Biochemist: The target is an OsmC family protein from Rothia kristinae, with this sequence: MSQPQSSDPVLYRTRVTNRGGIQGTVTADDGLSLRTGPPERTSSGANPEQLLGMAWSTCLAATLEAVLSDQGLDPAQHRPEVCVEVELHRNPDGSYRFEPTAVVAIPGLPNQEVRELTARAHQRCPVSRLLTAQDAVRVPAVESGT

The starting minibinder is: QPVVFLFLTRDADGRPYILEIPVDEDFDEDDEETEEEVAESARRFGVSPETVREYGRRPRRAARRNPWLRRLLARMRRERRRQ

This is the structural model for those sequences.
């Protein structure tokens, strides 16, 4: 006899605020702060492409370590290396999209095992899952005050 | 040790997915498969020759522009020769 499923608990929450836009600052509610800058070779500061690459490379690396541990493998002997390249593209309709590519290497393991571990990692990685969801991102409308 | 590329792409219905393309120690980002090698791979894996070319083309393009990856691949080739 099944019961209605309870809602999932929130395991972690953070808030990140941008002030000043592309030439400004992003600050997390724990105090982590970075200056922002446009996606230009001569600019300093973090751009959205870099922030996406940081998020995905970190998520994949952490998930790979968890997947290694699940298999009884030592991440210190098989430290995953992850590189993410992010391209900015313009669609035919004038809108923009990111095209991220990740590259994973896991030293000291047979080719078949690296393929299997990598497949498990990106299937579990919440950033990978977000990137492949068609309607996962919502921007709620702000209603006029009453 | 292989390197696995994860490309964000779309299926025929326009749905996003991650395409996995593993490359092994014989991969050379500056060289392309011969037509004979393409035909052998197509027969071996039961896919079209164009699928084989695409699976080779995307990683080569990405690797040629990525200095970190070029250094990693060079390291893998040196380790293979020592074995």
């Amino acid at each position: 006899m099944s019961q209605p499923q309870s809602s999932d608990p929130v395991l972690y929450r953070t808030r990140v605020t941008n002030r000043g836009g592309i030439q400004g600052t992003v600050t997390a509610d724990d105090g982590l702060s970075l200056r922002t800058g446009p996606p230009e070779r001569t600019s300093s500061g973090a751009n959205p492409e870099q922030l996406l690459g940081m998020a995905w490379s970190t998520c994949l690396a952490a998930t790979l370590e968890a997947v290694l541990s699940d298999q009884g493998l030592d991440p210190a002997q098989h430290r995953p290396e992850v590189c993410v390249e992010v391209e900015l593209h313009r669609n035919p309709d004038g809108s923009y999209r990111f095209e991220p590519t990740a590259v994973v290497a896991i030293p000291g393991l047979p080719n078949q095992e690296v393929r299997e571990l990598t497949a498990r990692a990106h299937q579990r990685c919440p950033v990978s899952r977000l990137l492949t969801a068609q309607d996962a991102v919502r921007v709620p409308a702000v209603e006029s005050g009453t | 040790q292989p390197v696995v590329f994860l490309f964000l792409t779309r299926d025929a219905d326009g749905r996003p997915y991650i395409l996995e393309i593993p490359v092994d120690e014989d991969f050379d980002e500056d060289d392309e498969e011969t037509e004979e090698e393409v035909a052998e791979s197509a027969r071996r894996f039961g896919v079209s020759p164009e699928t084989v070319r695409e699976y080779g083309r995307r990683p080569r393009r990405a690797a040629r522009r990525n200095p970190w990856l070029r250094r990693l691949l060079a390291r893998m080739r040196r380790e293979r020769r020592r074995q």

Structural biologist: All the structures and binding outcomes we discuss are computed predictions, and none comes from an experiment.

Biochemist: The first candidate changes V to Y at position 3, in the binder's first strand, where valine only grazes the target's V103, V104 and A105. Does this compromise recognition of the target?

Structural biologist: Yes, predicted recognition is compromised, so the starting design remains the current lead. The model cannot place this candidate on the target with confidence. Tyrosine may be too bulky here, but there are no reliable contacts to confirm that.

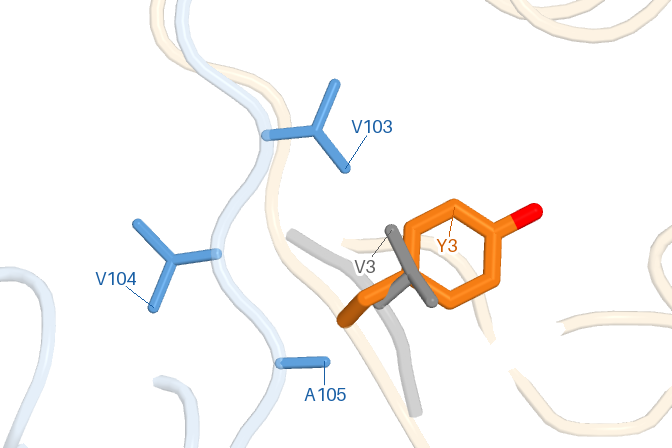
V to Y at position 3, with the old side chain in gray, the new one in orange, and target residues V103, V104 and A105 in blue. Only one of the repeated predictions is pictured each time, with dashes for its possible hydrogen bonds; the text goes by what most predictions agree on, which may be fewer bonds.

Biochemist: In the binder's second strand, Y17 lightly touches the target's T132. Is binding lower or higher after Y to I at position 17?

Structural biologist: Far higher in the prediction, and this becomes the current lead. Isoleucine touches T132 just as lightly. Elsewhere, binder Q1 gains a backbone hydrogen bond to target N111, while binder L69 eases off target V103. Isoleucine favors strands, so it may help by steadying the binder's own sheet.

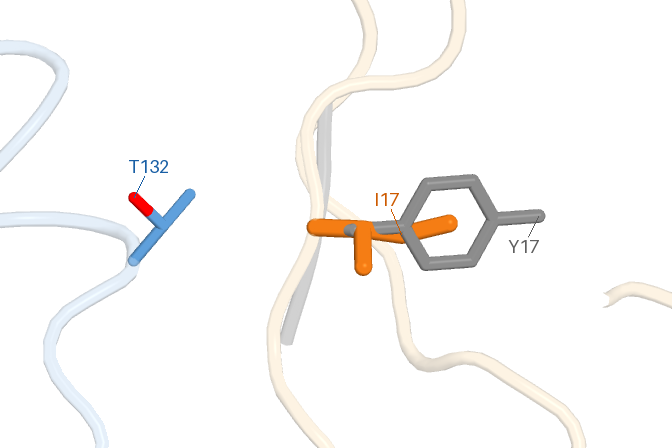
Y to I at position 17, beside target residue T132.

Biochemist: The binder's L72, in its third helix, rests against target A105. Is the candidate with L to T at position 72 predicted to be the better binder?

Structural biologist: No, it is predicted to be far worse. Threonine only brushes target E81 and A105, and binder W68 loses its packing with target V82, although binder V3 gains contact with target V103. A small polar residue that sits poorly in helices probably gives this patch less support.

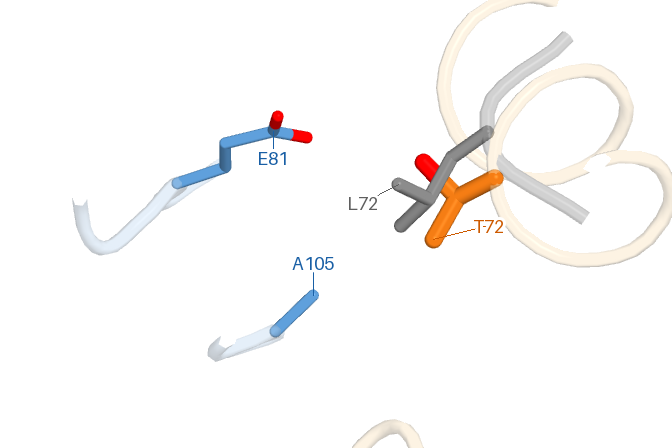
L to T at position 72, with target residues E81 and A105.

Biochemist: In the same helix, L69 now makes only slight contact with target V103. Does L to V at position 69 hurt or help binding?

Structural biologist: It hurts predicted binding badly in this design, so leucine stays. Valine actually sits more snugly against V103, which means the contacts do not explain the loss.

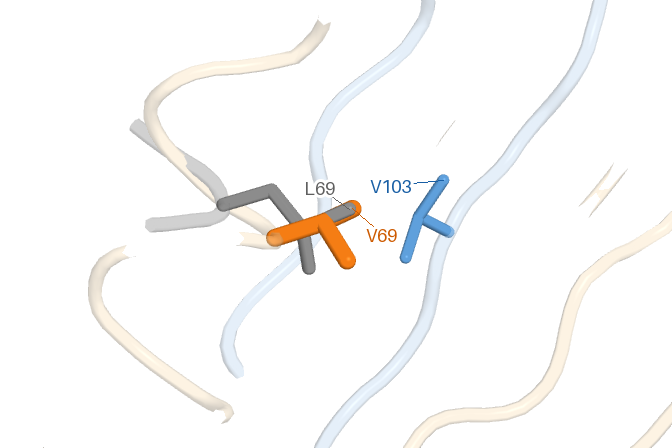
L to V at position 69, next to target residue V103.

Biochemist: Next come Q to G at position 1, P to L at position 2 and P to A at position 59, together. Binder Q1 has its backbone hydrogen bond to target N111, P2 lies against target N111 and V114, and P59, in the second helix, has no lasting target contact. Is recognition compromised?

Structural biologist: No, predicted recognition improves, and all three changes enter the current lead. G1 only skims N111, while L2 packs against target N111 and R115. Binder V3 and L69 both settle onto target V103, and binder R65 loses a salt bridge to target E87. Removing prolines may allow a more regular strand and helix, but no single change can take the credit.

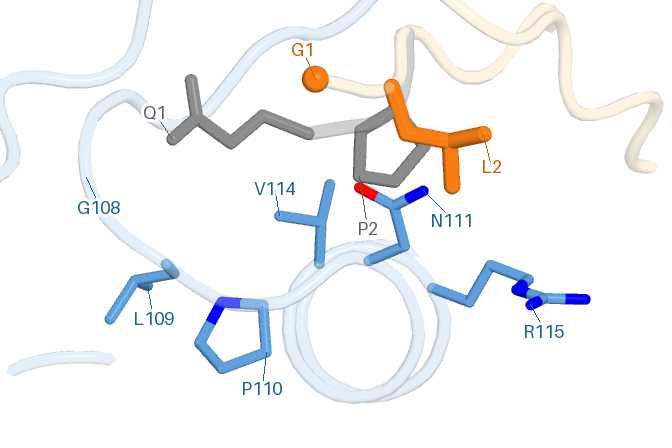
Q to G at position 1 and P to L at position 2, with target residues including N111, V114 and R115.

Biochemist: A39, in the binder's first helix, makes no consistent contact with the target. Is binding lower or higher after A to E at position 39?

Structural biologist: Neither; predicted binding is essentially the same, and alanine stays. Glutamate does not engage the target either, so its charge is probably too distant to matter.

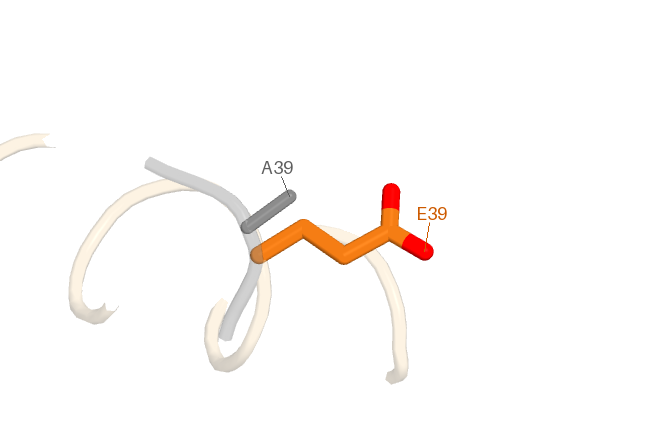
A to E at position 39, with no target residue near enough to draw.

Biochemist: M76, in the binder's third helix, just reaches target A105. Does M to F at position 76 give a better predicted binder?

Structural biologist: No, a comparable one, so the change is not kept. Phenylalanine makes the same glancing contact, suggesting that one large hydrophobic side chain can stand in for another here.

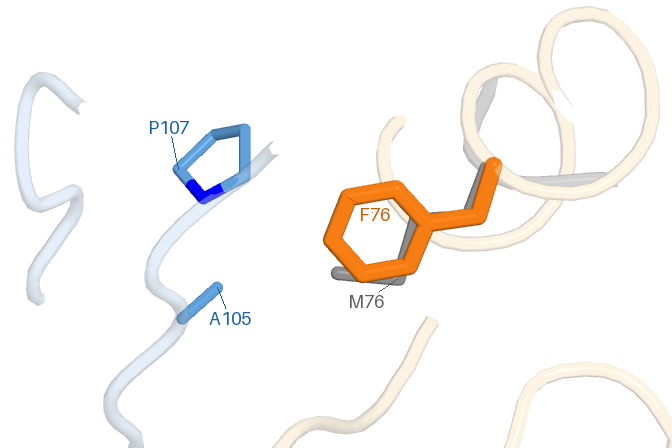
M to F at position 76, with target residues A105 and P107.

Biochemist: P16, in the binder's second strand, sits against target T132 and Q134. Tell me whether P to L at position 16 hurts or helps.

Structural biologist: Neither, by prediction, and proline remains. Leucine keeps the packing with T132 and trades packing with Q134 for a backbone hydrogen bond to it. The exchange seems to be roughly even.

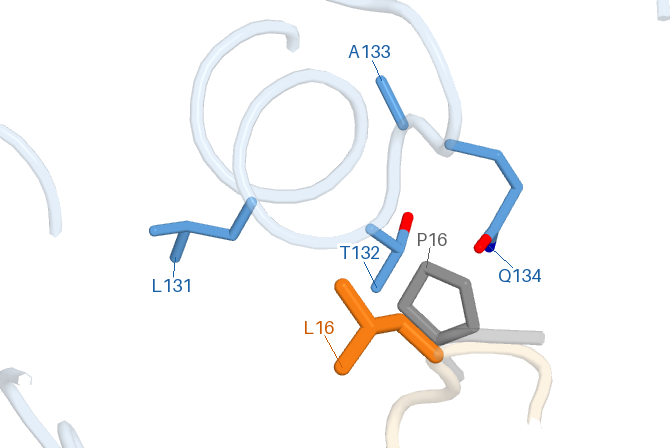
P to L at position 16, alongside target residues L131 through Q134.

Biochemist: Another candidate combines L to E at position 2, P to V at position 22 and L to V at position 72. On the target, the old residues contact N111 and R115 from position 2, R115 from position 22, and A105 from position 72. Does the combination compromise recognition?

Structural biologist: No, predicted recognition is unaffected, and the current lead stands. E2 keeps packing against N111, adds a backbone hydrogen bond to it and forms a salt bridge with R115. V22 still meets R115, while V72 only grazes target E81 and A105. The new polar contacts might offset looser helix packing, though the effects cannot be separated.

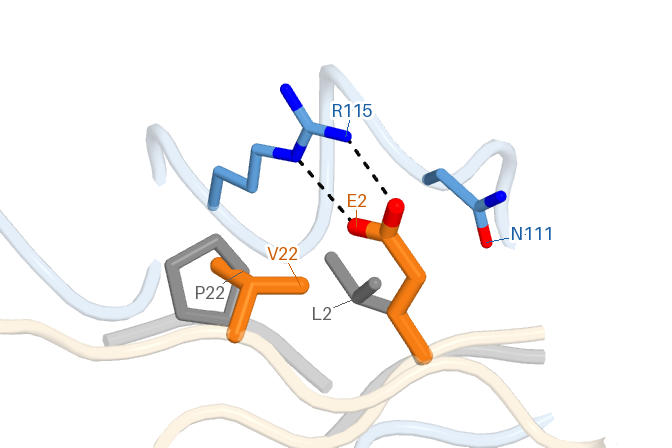
L to E at position 2 and P to V at position 22, with target residues N111 and R115.

Biochemist: The binder's I18, in the second strand, nestles against target H122, S128 and T132. Is binding lower or higher after I to V at position 18?

Structural biologist: Lower, as modelled. Valine retains only the packing with H122. Binder P16 also loses its packing with target Q134, as does binder L69 with target V103. Isoleucine's extra carbon probably provides the reach to span all three neighbors.

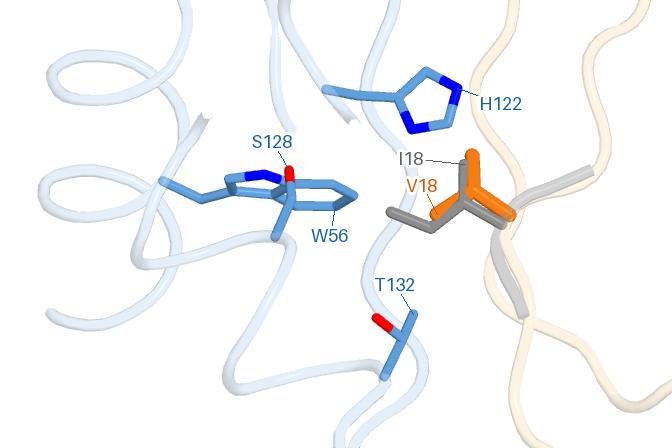
I to V at position 18, among target residues W56, H122, S128 and T132.

Biochemist: V4, in the binder's first strand, forms a backbone-to-backbone hydrogen bond with target V104 and leans on target T118. Is V to I at position 4 predicted to make a better binder?

Structural biologist: No, the two are predicted to be comparable, so valine stays. Isoleucine keeps both interactions and also reaches target V114 and R115, but binder P22 loses its packing with R115. The added bulk may simply redistribute contact.

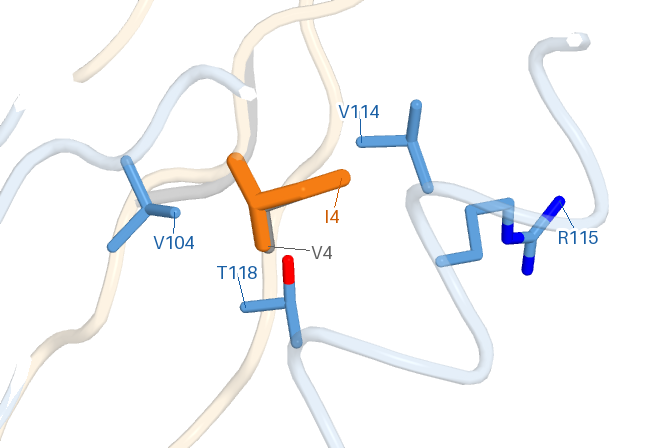
V to I at position 4, with target residues V104, V114, R115 and T118.

Biochemist: W68, in the binder's third helix, covers target E81, V82, C83 and V103. Does W to Y at position 68 hurt or help?

Structural biologist: Neither, in the prediction, and tryptophan is retained. Tyrosine packs against C83 and hydrogen-bonds to E81. That bond plausibly compensates for the smaller ring covering less of the target's sheet.

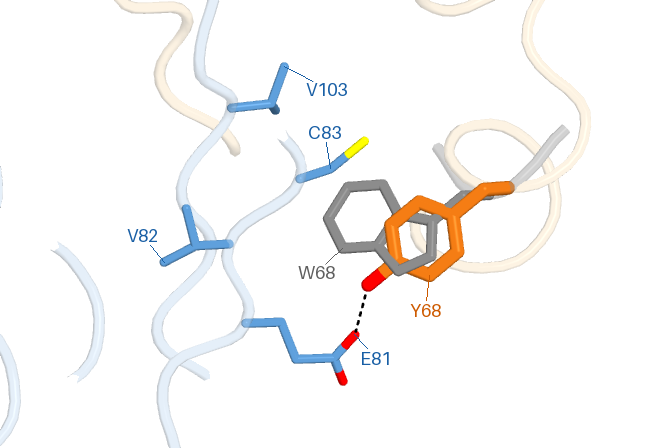
W to Y at position 68, facing target residues E81, V82, C83 and V103.

Biochemist: In the current lead, binder L69 is packed against target V103. Does L to V at position 69 compromise recognition in this background?

Structural biologist: No, this time predicted recognition improves, and valine joins the current lead. It also packs against V103, so the contacts do not explain the reversal. The two backgrounds differ at binder positions 1, 2 and 59, which may alter how the helix accommodates a shorter, branched side chain.

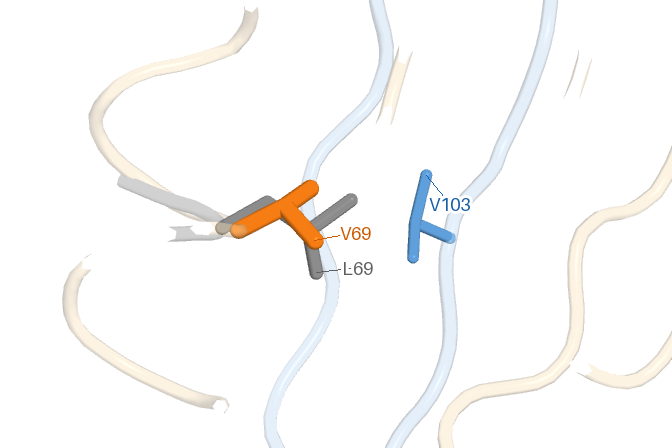
L to V at position 69, shown with target residue V103.

Biochemist: Now take L to E at position 6, P to I at position 16 and I to Y at position 18. Binder L6 fits among target L60, A102, T118 and H122, and its backbone pairs with that of A102. P16 contacts target T132 and Q134, and I18 spans target H122, S128 and T132. Is binding lower or higher?

Structural biologist: Predicted binding is far lower, and no reliable bound arrangement emerges. Burying a charge in leucine's pocket would probably be costly, and tyrosine could crowd position 18, but this candidate cannot show which change is responsible.

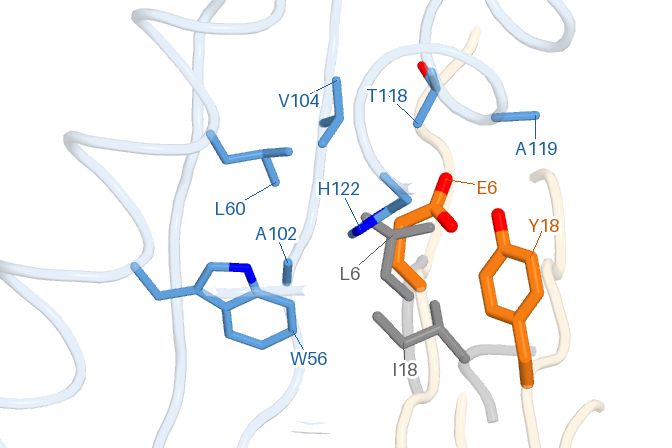
L to E at position 6 and I to Y at position 18, with target residues including L60, A102, T118 and H122.

Biochemist: F5, in the binder's first strand, lies over target V103. Is the candidate with F to S at position 5 the better predicted binder?

Structural biologist: No, it is predicted to be worse. Serine scarcely reaches target A102 and V103, and binder V4 loses its packing with target R115. A small hydroxyl side chain likely cannot replace the ring's hydrophobic cover over V103.

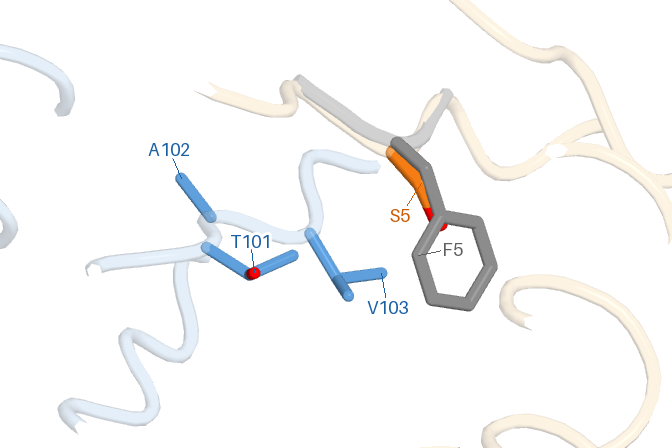
F to S at position 5, beside target residues T101, A102 and V103.

Biochemist: Back to binder M76, with its faint contact to target A105. Say whether M to S at position 76 hurts or helps.

Structural biologist: It hurts predicted binding greatly. Serine has no stable target contact, though losing so light a touch hardly explains the size of the drop. Since phenylalanine is tolerated, hydrophobic bulk here may help hold the binder's third helix in place.

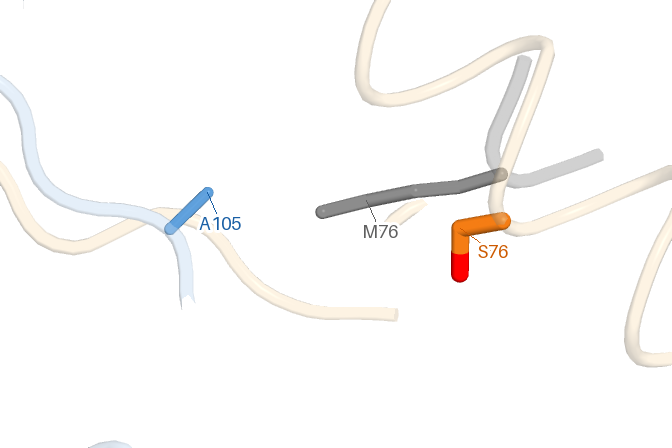
M to S at position 76, with target residue A105.

Biochemist: What about L to F at position 6 alone? Leucine occupies the pocket of target L60, A102, T118 and H122, with its backbone bonded to A102. Does the change compromise recognition?

Structural biologist: Yes, predicted recognition is severely compromised. Phenylalanine keeps those contacts and adds target W56 and V104, and binder I18 also meets W56. However, binder E20 loses both its hydrogen bond and its packing with target H122, and binder V4 comes away from target R115. The ring probably overfills the pocket and displaces its neighbors.

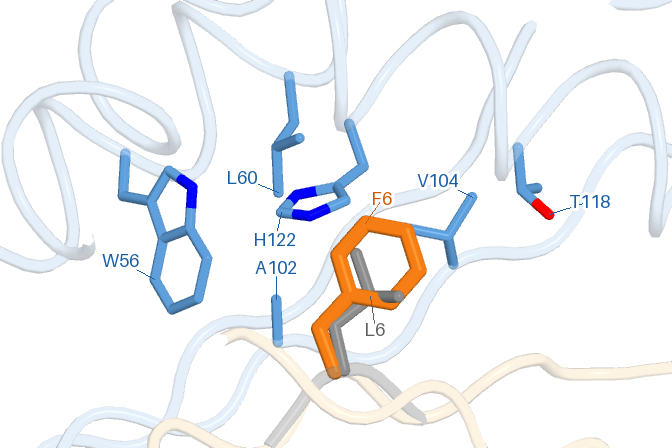
L to F at position 6, among target residues W56, L60, A102, V104, T118 and H122.

Biochemist: Which design comes out best overall?

Structural biologist: The one carrying Q to G at position 1, P to L at position 2, Y to I at position 17, P to A at position 59 and L to V at position 69. It is predicted to bind far better than the start, with a confidently modelled interface. Its sequence is: GLVVFLFLTRDADGRPIILEIPVDEDFDEDDEETEEEVAESARRFGVSPETVREYGRRARRAARRNPWVRRLLARMRRERRRQ

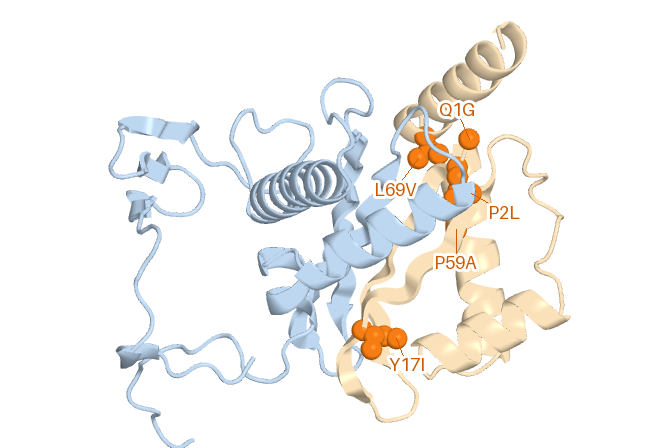
The whole final complex, with the target in pale blue, the binder in pale orange, and side chains that differ from the start as orange spheres.

Biochemist: So what does this target want from a binder?

Structural biologist: The predictions favor a hydrophobic first strand whose backbone pairs with target V104 and A102 through binder positions 4 and 6. They favor valine over tyrosine at 3, valine or isoleucine at 4, phenylalanine over serine at 5, and leucine in the pocket at 6. In the second strand, isoleucine suits both 17, perhaps for structural support, and 18, where it spans target H122, S128 and T132. Binder E20 adds a hydrogen bond to H122.

In the binder's third helix, the predictions favor an aromatic residue at 68 against the target's sheet, leucine at 72 over target A105, and a large hydrophobic residue at 76, while R75 pairs with target E81. The choice of leucine or valine at 69 depends on the rest of the binder. The predictions argue against small polar residues at 5, 72 and 76, a shorter side chain at 18, and a bulky ring, or probably a charge, at 6.